What helps a nanobody bind the catalytic domain of an asterid prolyl oligopeptidase?

The target is a peptidase S9 prolyl oligopeptidase catalytic domain-containing protein from asterids.

Target sequence: MPFIFDTVWDLVKLADYLTGRDDIDHSRIGITGESLGGMHAWFAAFVDTRYSVVVPIIGVQVWNRIAPGLTSEFDSVHTVPLIAPRPLLILNGEEDPRCPIAGLDVTISRTCKAFQDANCPDSFKVIAEAGIGHEMTGSMVKEAMNWFDKFFQP

Starting nanobody, numbered sequentially along the chain shown: QVQLQESGGGLVQAGGSLRLSCAASGRTSSVNAIGWFRQAPGKEREFVAAVDSSSGNTYYADSVKGRFTISRDNAKNTVFLQMNSLKPEDTAVYYCAGGNVFLPKSLRFYPSYWGKGTQVTVSS

This is the structural model for those sequences.
Amino acid sequence: MPFIFDTVWDLVKLADYLTGRDDIDHSRIGITGESLGGMHAWFAAFVDTRYSVVVPIIGVQVWNRIAPGLTSEFDSVHTVPLIAPRPLLILNGEEDPRCPIAGLDVTISRTCKAFQDANCPDSFKVIAEAGIGHEMTGSMVKEAMNWFDKFFQP
Amino acid sequence: QVQLQESGGGLVQAGGSLRLSCAASGRTSSVNAIGWFRQAPGKEREFVAAVDSSSGNTYYADSVKGRFTISRDNAKNTVFLQMNSLKPEDTAVYYCAGGNVFLPKSLRFYPSYWGKGTQVTVSS
């Protein structure tokens, strides 16, 4: 937990830097990452709305399932829905033992509701790639790029 | 937004067949899966079948596998549920559903769009 706080703080400072530049479109700052980086992407987007399109790859999980009683107010069931209405693509392997998709039922359900309540249900997508464990695949990378292309169109 | 409209429900005797249709309109390219749920009186709404728009693959709940067939006509944005060998237990309101979150191995579908439902009644 402490090291994720430091990394997320660095990402907030990075957003400060990027939004201070005149040569950057401040509305088109996206974030993605793999494994631990995917968790950082989800959390940075939760704490900083300047990350406007969000693609966590093999990084979203429910911490309470892994360590019951671990800080539940920051768990994915509470923090992932707060990314709405910003476009969110969650990419996981369906067989991933470290970020198991089966554990995300409540997180996904609450996030679907949050995007529906914000009148943008098409801005939330989940792909659980069949036969894939804790591995970032070429297909996931292609889906991430397509997601950014879709939502960063002028 | 996507609008879904079911048709084809009705009363049928056990062992009979019905074909349900779901016409999709609006921004249909924005949904990755379309399928069917059903809800019997006093029961939770349950998954029946779905088709993945990108792969064309079809998926079925165990209770209907071998009896029901889902198919689609992409030119008309219409999804069909052919229901054969109907049983009284299949009596329910059938809902067309669409969305971007479908986990096919576990058959977990989280639709964003729902039709109004169509009643299917199977008498003995």
């Amino acid at each position: 937990m402490p090291f994720i706080f430091d990394t997320v703080w660095d990402l907030v400072k990075l957003a400060d830097y990027l939004t201070g530049r005149d040569d950057i479109d401040h509305s088109r700052i996206g974030i993605t990452g793999e494994s631990l980086g995917g968790m950082h992407a989800w959390f940075a987007a939760f704490v900083d709305t300047r990350y406007s399109v969000v693609v966590p790859i093999i990084g979203v999980q429910v911490w309470n399932r892994i360590a019951p009683g671990l800080t539940s107010e920051f768990d994915s069931v509470h923090t992932v829905p707060l990314i709405a209405p910003r476009p969110l693509l969650i990419l996981n392997g369906e067989e991933d033992p470290r970020c198991p998709i089966a554990g995300l039922d409540v997180t996904i359900s609450r996030t679907c509701k949050a995007f529906q309540d914000a009148n943008c249900p098409d801005s939330f997508k989940v792909i659980a790639e069949a036969g894939i464990g804790h591995e970032m695949t070429g297909s996931m990378v292609k889906e991430a790029m397509n997601w950014f292309d879709k939502f960063f169109q002028p | 937004q996507v609008q879904l409209q079911e048709s084809g429900g009705g009363l049928v005797q056990a062992g009979g067949s019905l074909r349900l249709s779901c016409a999709a309109s609006g921004r249909t390219s924005s949904v990755n899966a379309i399928g069917w749920f059903r809800q019997a009186p006093g029961k939770e709404r349950e998954f029946v079948a779905a088709v993945d728009s990108s792969s064309g693959n079809t998926y079925y709940a165990d209770s209907v596998k071998g009896r029901f067939t889902i198919s689609r006509d992409n030119a008309k944005n219409t999804v069909f549920l052919q229901m054969n060998s109907l049983k009284p237990e299949d009596t329910a309101v059938y809902y067309c559903a669409g969305g971007n979150v479908f986990l096919p191995k576990s058959l977990r579908f989280y639709p964003s769009y729902w039709g109004k439902g169509t009643q299917v009644t199977v008498s003995s």

Every structure and every statement about binding below is a computational prediction; none of it comes from an assay.

What does the substitution Y110F, in the binder's CDR3 loop, do to the binding of the starting nanobody, which serves as the first template? It is predicted to leave binding about unchanged, so the template stays as it is. The binder's Y110 hydrogen-bonds to the target's D105 and rests against I108 and S109, on a helix of the target. F110 gives up the hydrogen bond but keeps both of the other contacts. The two side chains differ only by a hydroxyl group, so the likely reading is that the aromatic ring matters more here than the polar contact with D105.

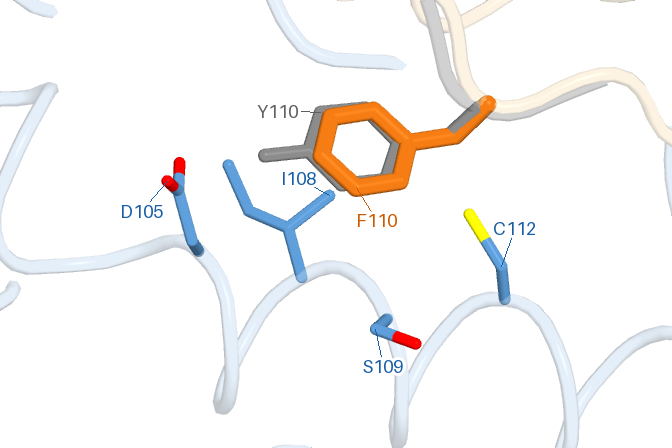
Close-up of Y110F, with the old side chain in gray, the new one in orange, and the target's D105, I108, S109 and C112 in blue. Only one of the repeated predictions is pictured each time, with dashes for its possible hydrogen bonds; the discussion ignores those that don't recur across predictions.

How would one classify the effect of S30W, a substitution in the binder's CDR1, on binding to the target: increased, decreased or unchanged? Increased, by prediction, and W30 becomes part of the template. The original S30 is small, and it both touches and hydrogen-bonds to the target's D122. W30 loses that hydrogen bond but stays against D122 and extends its contacts to K150 and F151, on a neighboring helix. A probable reason is that a large aromatic side chain covers more of this surface than serine can, including the aromatic F151, and that this outweighs one lost polar contact.

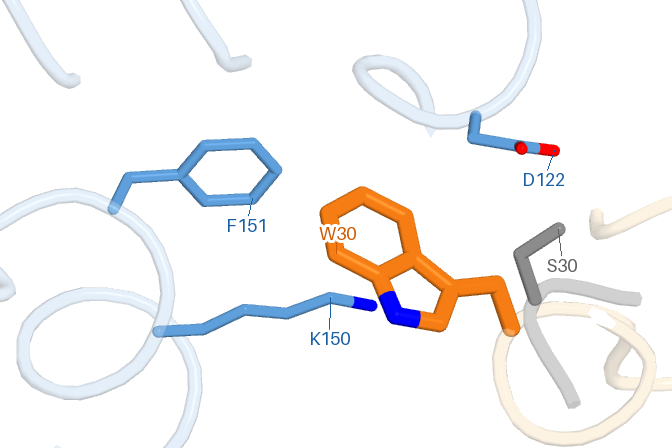
Close-up of S30W, with the target's D122, K150 and F151.

How does Y110W change binding to the target, now that the template carries W30? It is predicted to boost binding, and W110 joins W30 in the template. In this template, Y110 lies against the target's I108, S109 and C112. W110 keeps all three neighbors, adds contact with D105, and forms a hydrogen bond to S109. The larger aromatic side chain plausibly fills this helical patch more fully, while its ring nitrogen gives it some polar capacity that phenylalanine lacks.

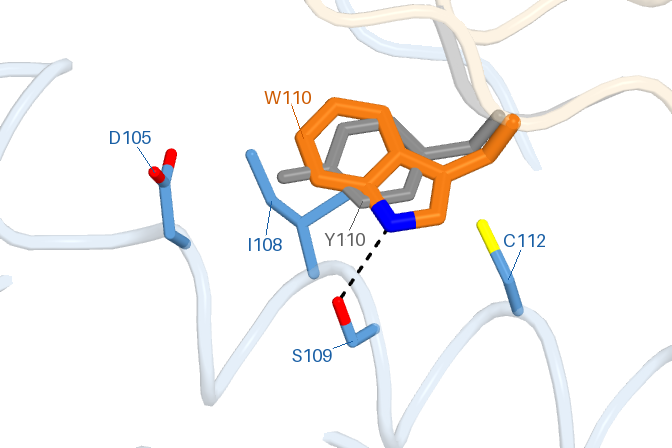
Close-up of Y110W, with the target's D105, I108, S109 and C112.

What do N100L and R108H, two CDR3 substitutions made together, do to the binding of the binder? Together they are predicted to impair it, so neither is kept. N100 touches the target's K125, on a strand. L100 still does, and adds contact with D122 and a backbone-to-backbone hydrogen bond with V126. At the other position, R108 forms a salt bridge with the target's D105, which H108 replaces with a hydrogen bond. W110 also loses its hydrogen bond to S109. Histidine is usually less positively charged than arginine, so a weaker partner for the acidic D105 may be part of the cause, but the pair cannot show which substitution does the harm.

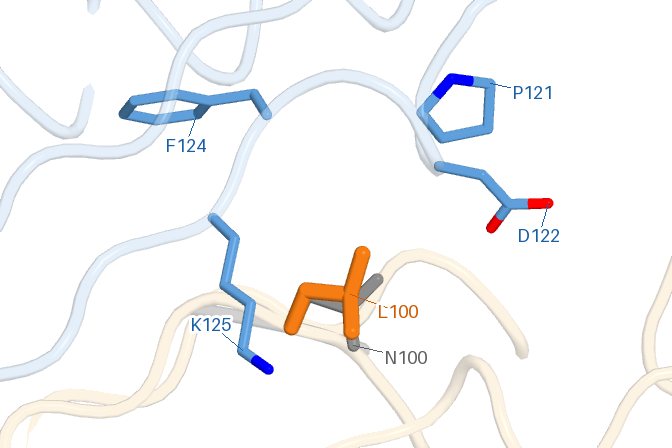
Close-up of N100L, with the target's P121, D122, F124 and K125.

Does S112G, near the end of CDR3, leave binding to the target increased, decreased or unchanged? About unchanged, according to the prediction, and the template keeps S112. The serine sits against the target's P121. Glycine, with no side chain to offer, loses that contact, while the binder's backbone at this position now hydrogen-bonds to Q116. One contact is traded for another, which may be why the change is close to neutral.

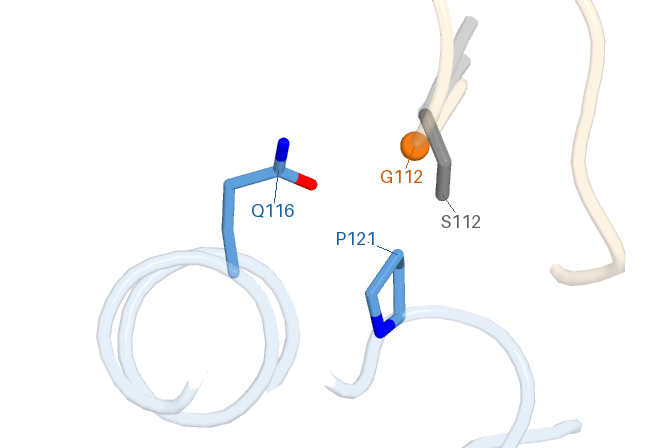
Close-up of S112G, with the target's Q116 and P121.

How, briefly, does W110Q alter binding to the target? It is predicted to erode binding severely, and W110 stays. The tryptophan touches the target's D105, I108, S109 and C112 and hydrogen-bonds to S109. Q110 retains only contact with S109, and elsewhere in the loop the binder's V101 loses its contact with V126. Glutamine is polar and has no aromatic ring, so it is probably a poor substitute beside I108 and C112.

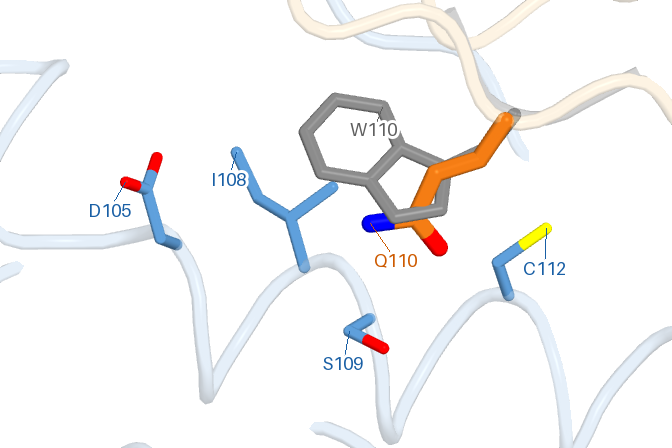
Close-up of W110Q, with the target's D105, I108, S109 and C112.

What does S55G, in the binder's CDR2, do to binding? It is predicted to leave binding much as it was, and the template does not change. Neither S55 nor G55 makes a lasting contact with the target. With no interaction to gain or lose directly, a near-neutral result is what one would expect.

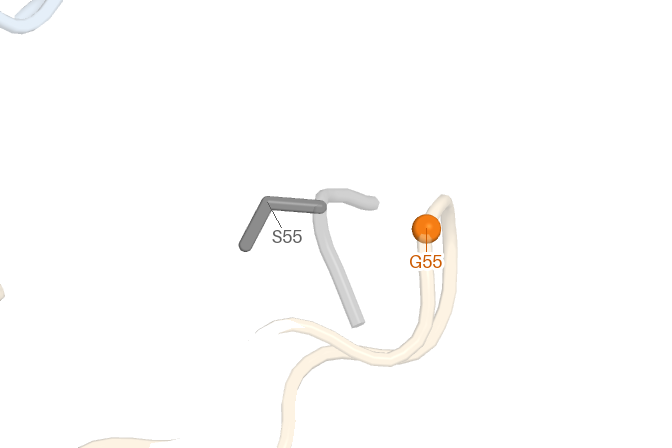
Close-up of S55G, where no target residue is close enough to be drawn.

How should K105R, a swap of one positively charged CDR3 residue for another, be classified: increased, decreased or unchanged binding? Roughly unchanged, on the prediction, so K105 remains. The lysine touches the target's E94, forms a salt bridge with E95, and hydrogen-bonds to E94 through its own backbone. In the candidate, R105 keeps only the contact with E94. Those losses would suggest a penalty, and the contacts do not explain why none appears. One possibility is that a positive charge near two glutamates is still useful without a defined salt bridge.

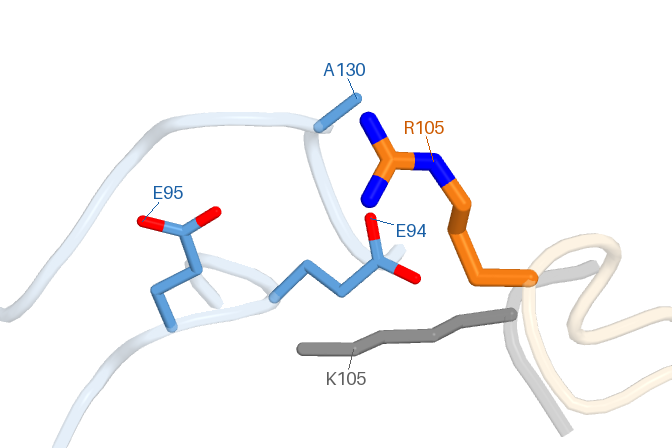
Close-up of K105R, with the target's E94, E95 and A130.

In brief, how does N32Y, in CDR1, change binding to the target? It is predicted to leave binding about as is, and N32 stays in the template. Both the asparagine and the much larger tyrosine touch a single target residue, K125. The added aromatic ring finds no further partner, which fits the lack of a clear change.

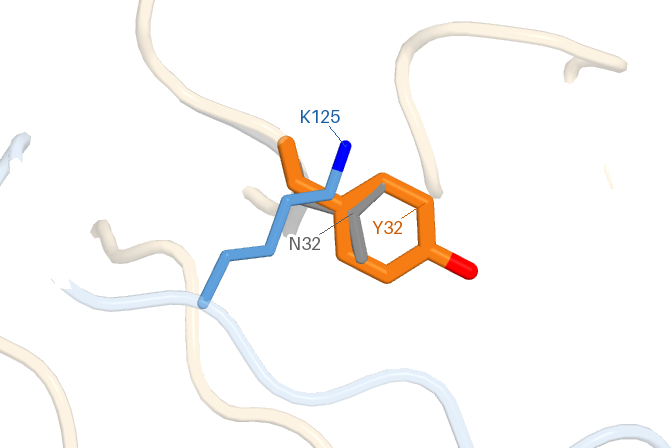
Close-up of N32Y, with the target's K125.

What do N32E in CDR1 and L103S in CDR3, made together, do to the binding of the binder? The pair is predicted to impair it greatly, and both substitutions are dropped. In the template, N32 touches the target's K125 and L103 sits against I101. For this candidate the model settles on no reliable placement, so the new contacts cannot be read. Replacing greasy leucine with small, polar serine beside I101 is a plausible source of harm. Still, the two changes were not separated, and the damage cannot be assigned to either.

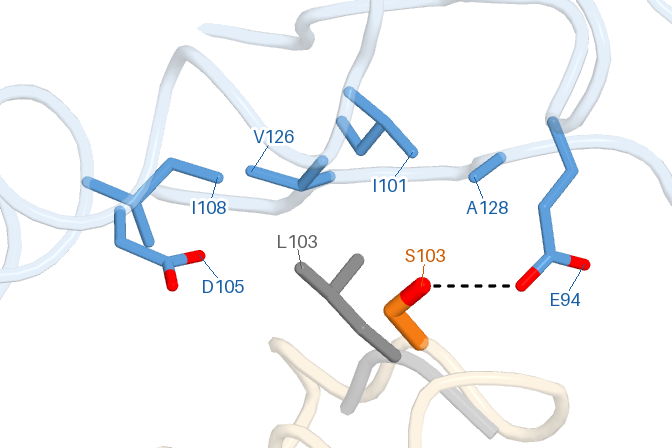
Close-up of L103S, with the target's E94, I101, D105, I108, V126 and A128.

Is the effect of S112N on binding to the target an increase, a decrease or no change? Little or no change is predicted, and S112 is retained. Like the serine, N112 rests against the target's P121, and its side chain adds a hydrogen bond to that residue's backbone. Elsewhere, the binder's N100 gains a backbone-to-backbone hydrogen bond with V126, and K105 gains contact with E95. These extra contacts bring no clear predicted benefit, and nothing in the contacts says why.

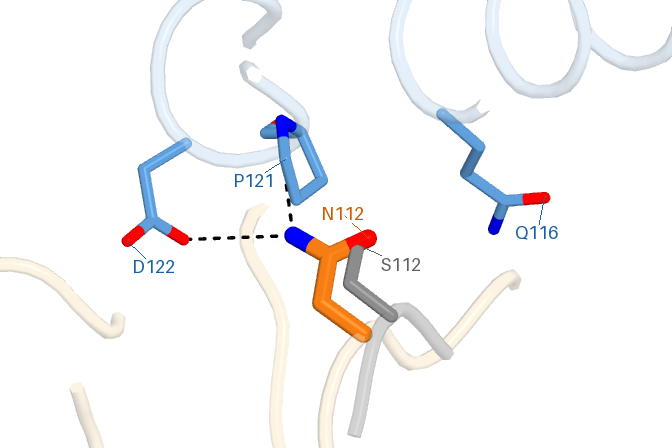
Close-up of S112N, with the target's Q116, P121 and D122.

How, in short, does W110L change binding to the target? It is predicted to weaken binding, so W110 is kept again. L110 still touches the target's I108 and C112, but it loses D105 and S109, including the hydrogen bond to S109. There are shifts nearby: R108 now hydrogen-bonds to S109, N100 pairs with V126 through the backbone, K105 touches E95, and V101 loses C112. Leucine is hydrophobic but smaller than tryptophan and not aromatic, so it probably satisfies only the greasy part of this patch.

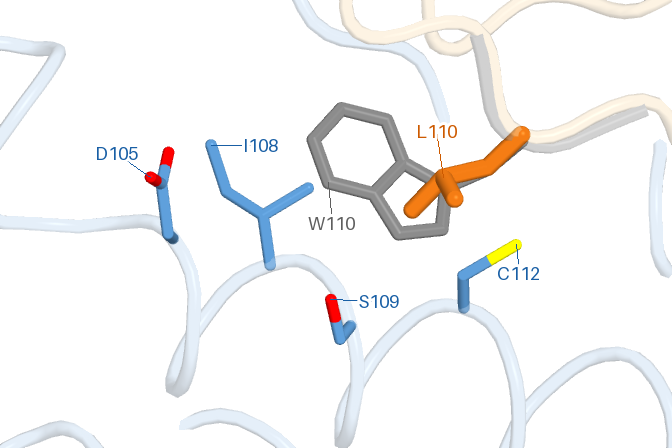
Close-up of W110L, with the target's D105, I108, S109 and C112.

What do N100G and S112R, introduced together in CDR3, do to the binding of the binder? They are predicted to impair it heavily, and the template keeps N100 and S112. In the template, these residues touch the target's K125 and P121 respectively. The candidate has no dependable modelled position on the target, so its contacts offer no explanation. Arginine is far bulkier than serine and carries a positive charge, which may be hard to accommodate, but this pair alone does not show which substitution is responsible.

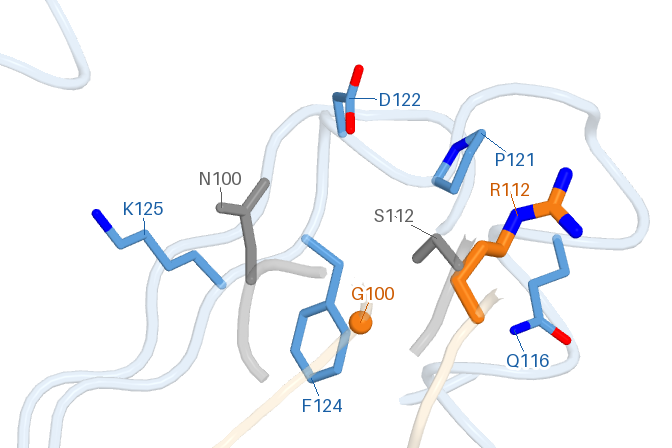
Close-up of S112R and N100G, with the target's Q116, P121, D122, F124 and K125.

With N100 left in place, does S112R by itself increase, decrease or not change binding to the target? It decreases it, and by a wide margin, on the prediction; S112 stays. Once more the model cannot place the candidate with confidence, so no new contacts can be described. The single substitution is enough for a large predicted loss, which leaves the contribution of N100G in the earlier pair unknown. Glycine and asparagine are both tolerated at this position, so the size and charge of arginine are the likelier problem.

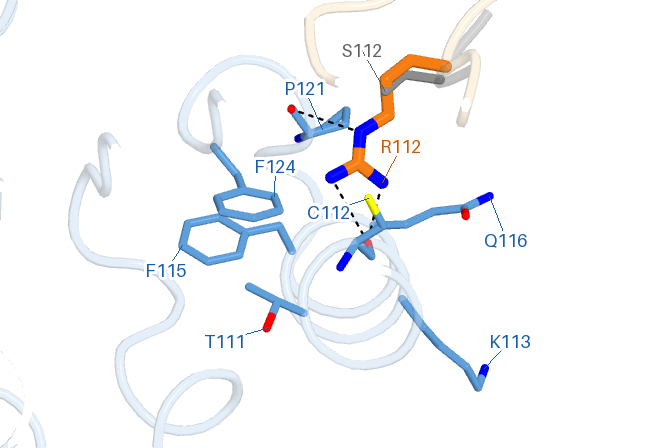
Close-up of S112R, with the target's T111, C112, K113, F115, Q116, P121 and F124.

Briefly, how does N100R change binding to the target? It is predicted to undermine binding badly, and N100 is kept. The asparagine touches the target's K125. With R100 the binder has no trustworthy pose, so its contacts are unknown. Placing a positively charged arginine next to a lysine invites repulsion, which is a reasonable but unproven explanation.

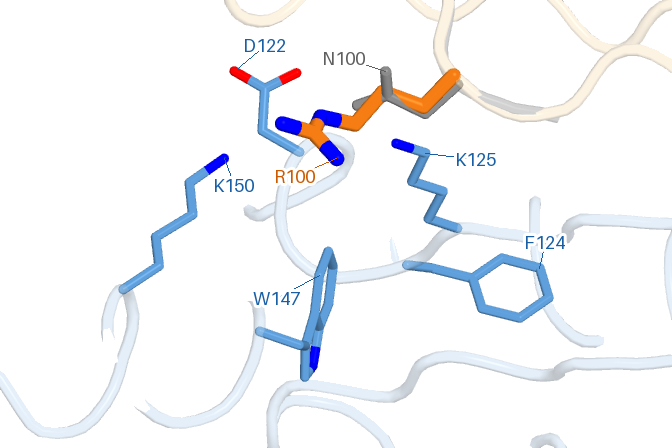
Close-up of N100R, with the target's D122, F124, K125, W147 and K150.

What do N32S and A33E, neighboring CDR1 substitutions made together, do to the binding of the binder? They are predicted to enhance it, and both enter the template. S32 has only a marginal contact with the target's K125, less than N32 had, and position 33 has no lasting contact either before or after. The one gain is elsewhere, where K105 now also touches E95. These contacts do not account well for the improvement, and the pair leaves open whether one substitution or both are responsible.

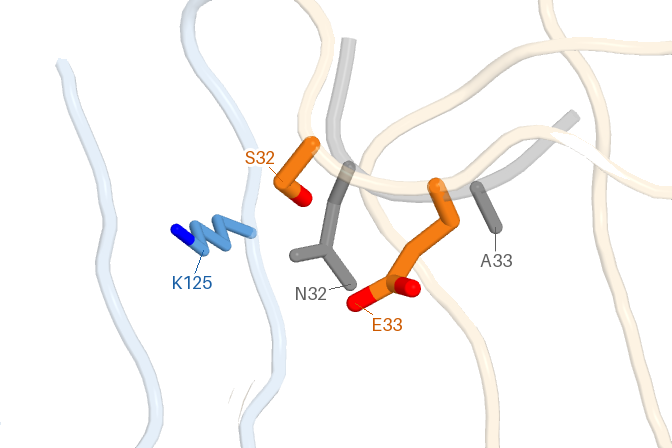
Close-up of N32S and A33E, with the target's K125.

The best design overall is therefore the one carrying S30W, Y110W, N32S and A33E, and it is predicted to bind far better than the starting nanobody.

Final nanobody sequence: QVQLQESGGGLVQAGGSLRLSCAASGRTSWVSEIGWFRQAPGKEREFVAAVDSSSGNTYYADSVKGRFTISRDNAKNTVFLQMNSLKPEDTAVYYCAGGNVFLPKSLRFWPSYWGKGTQVTVSS

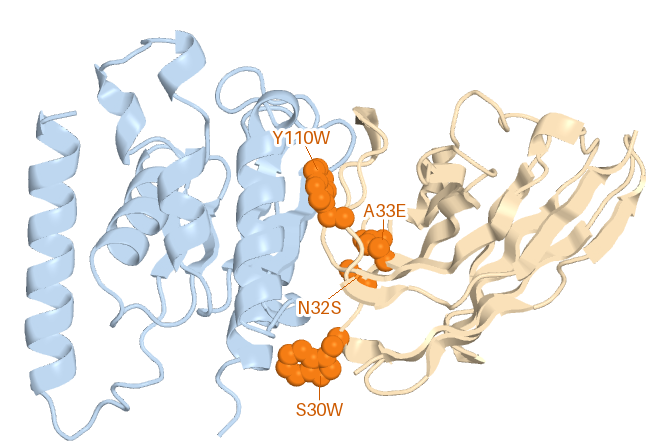
The whole final complex, with the target in pale blue, the binder in pale orange, and the side chains that differ from the start as orange spheres.

What, then, does this target want from a binder? The predictions favor a broad aromatic side chain at binder position 110, against the target's D105, I108, S109 and C112. Tryptophan does best there, phenylalanine is about equal to the original tyrosine, and leucine and glutamine both fall short of tryptophan, glutamine by far more. They also favor tryptophan at position 30, where it reaches D122, K150 and F151.

The acidic residues of the target call for positive charge. At position 105, near E94 and E95, lysine and arginine serve about equally well. At position 108, arginine forms a salt bridge with D105 and is the sensible default, although histidine was tried only alongside another change. Leucine at 103, against I101, is likewise worth keeping, with the same caution about serine.

Near K125, position 100 should not carry arginine; asparagine is the safe choice, and leucine and glycine remain unresolved because each was tested with a partner. Position 112, beside P121, accepts serine, glycine or asparagine but not arginine. At position 32, tyrosine is neutral, while serine is favored only together with glutamate at 33, for reasons the contacts leave unclear.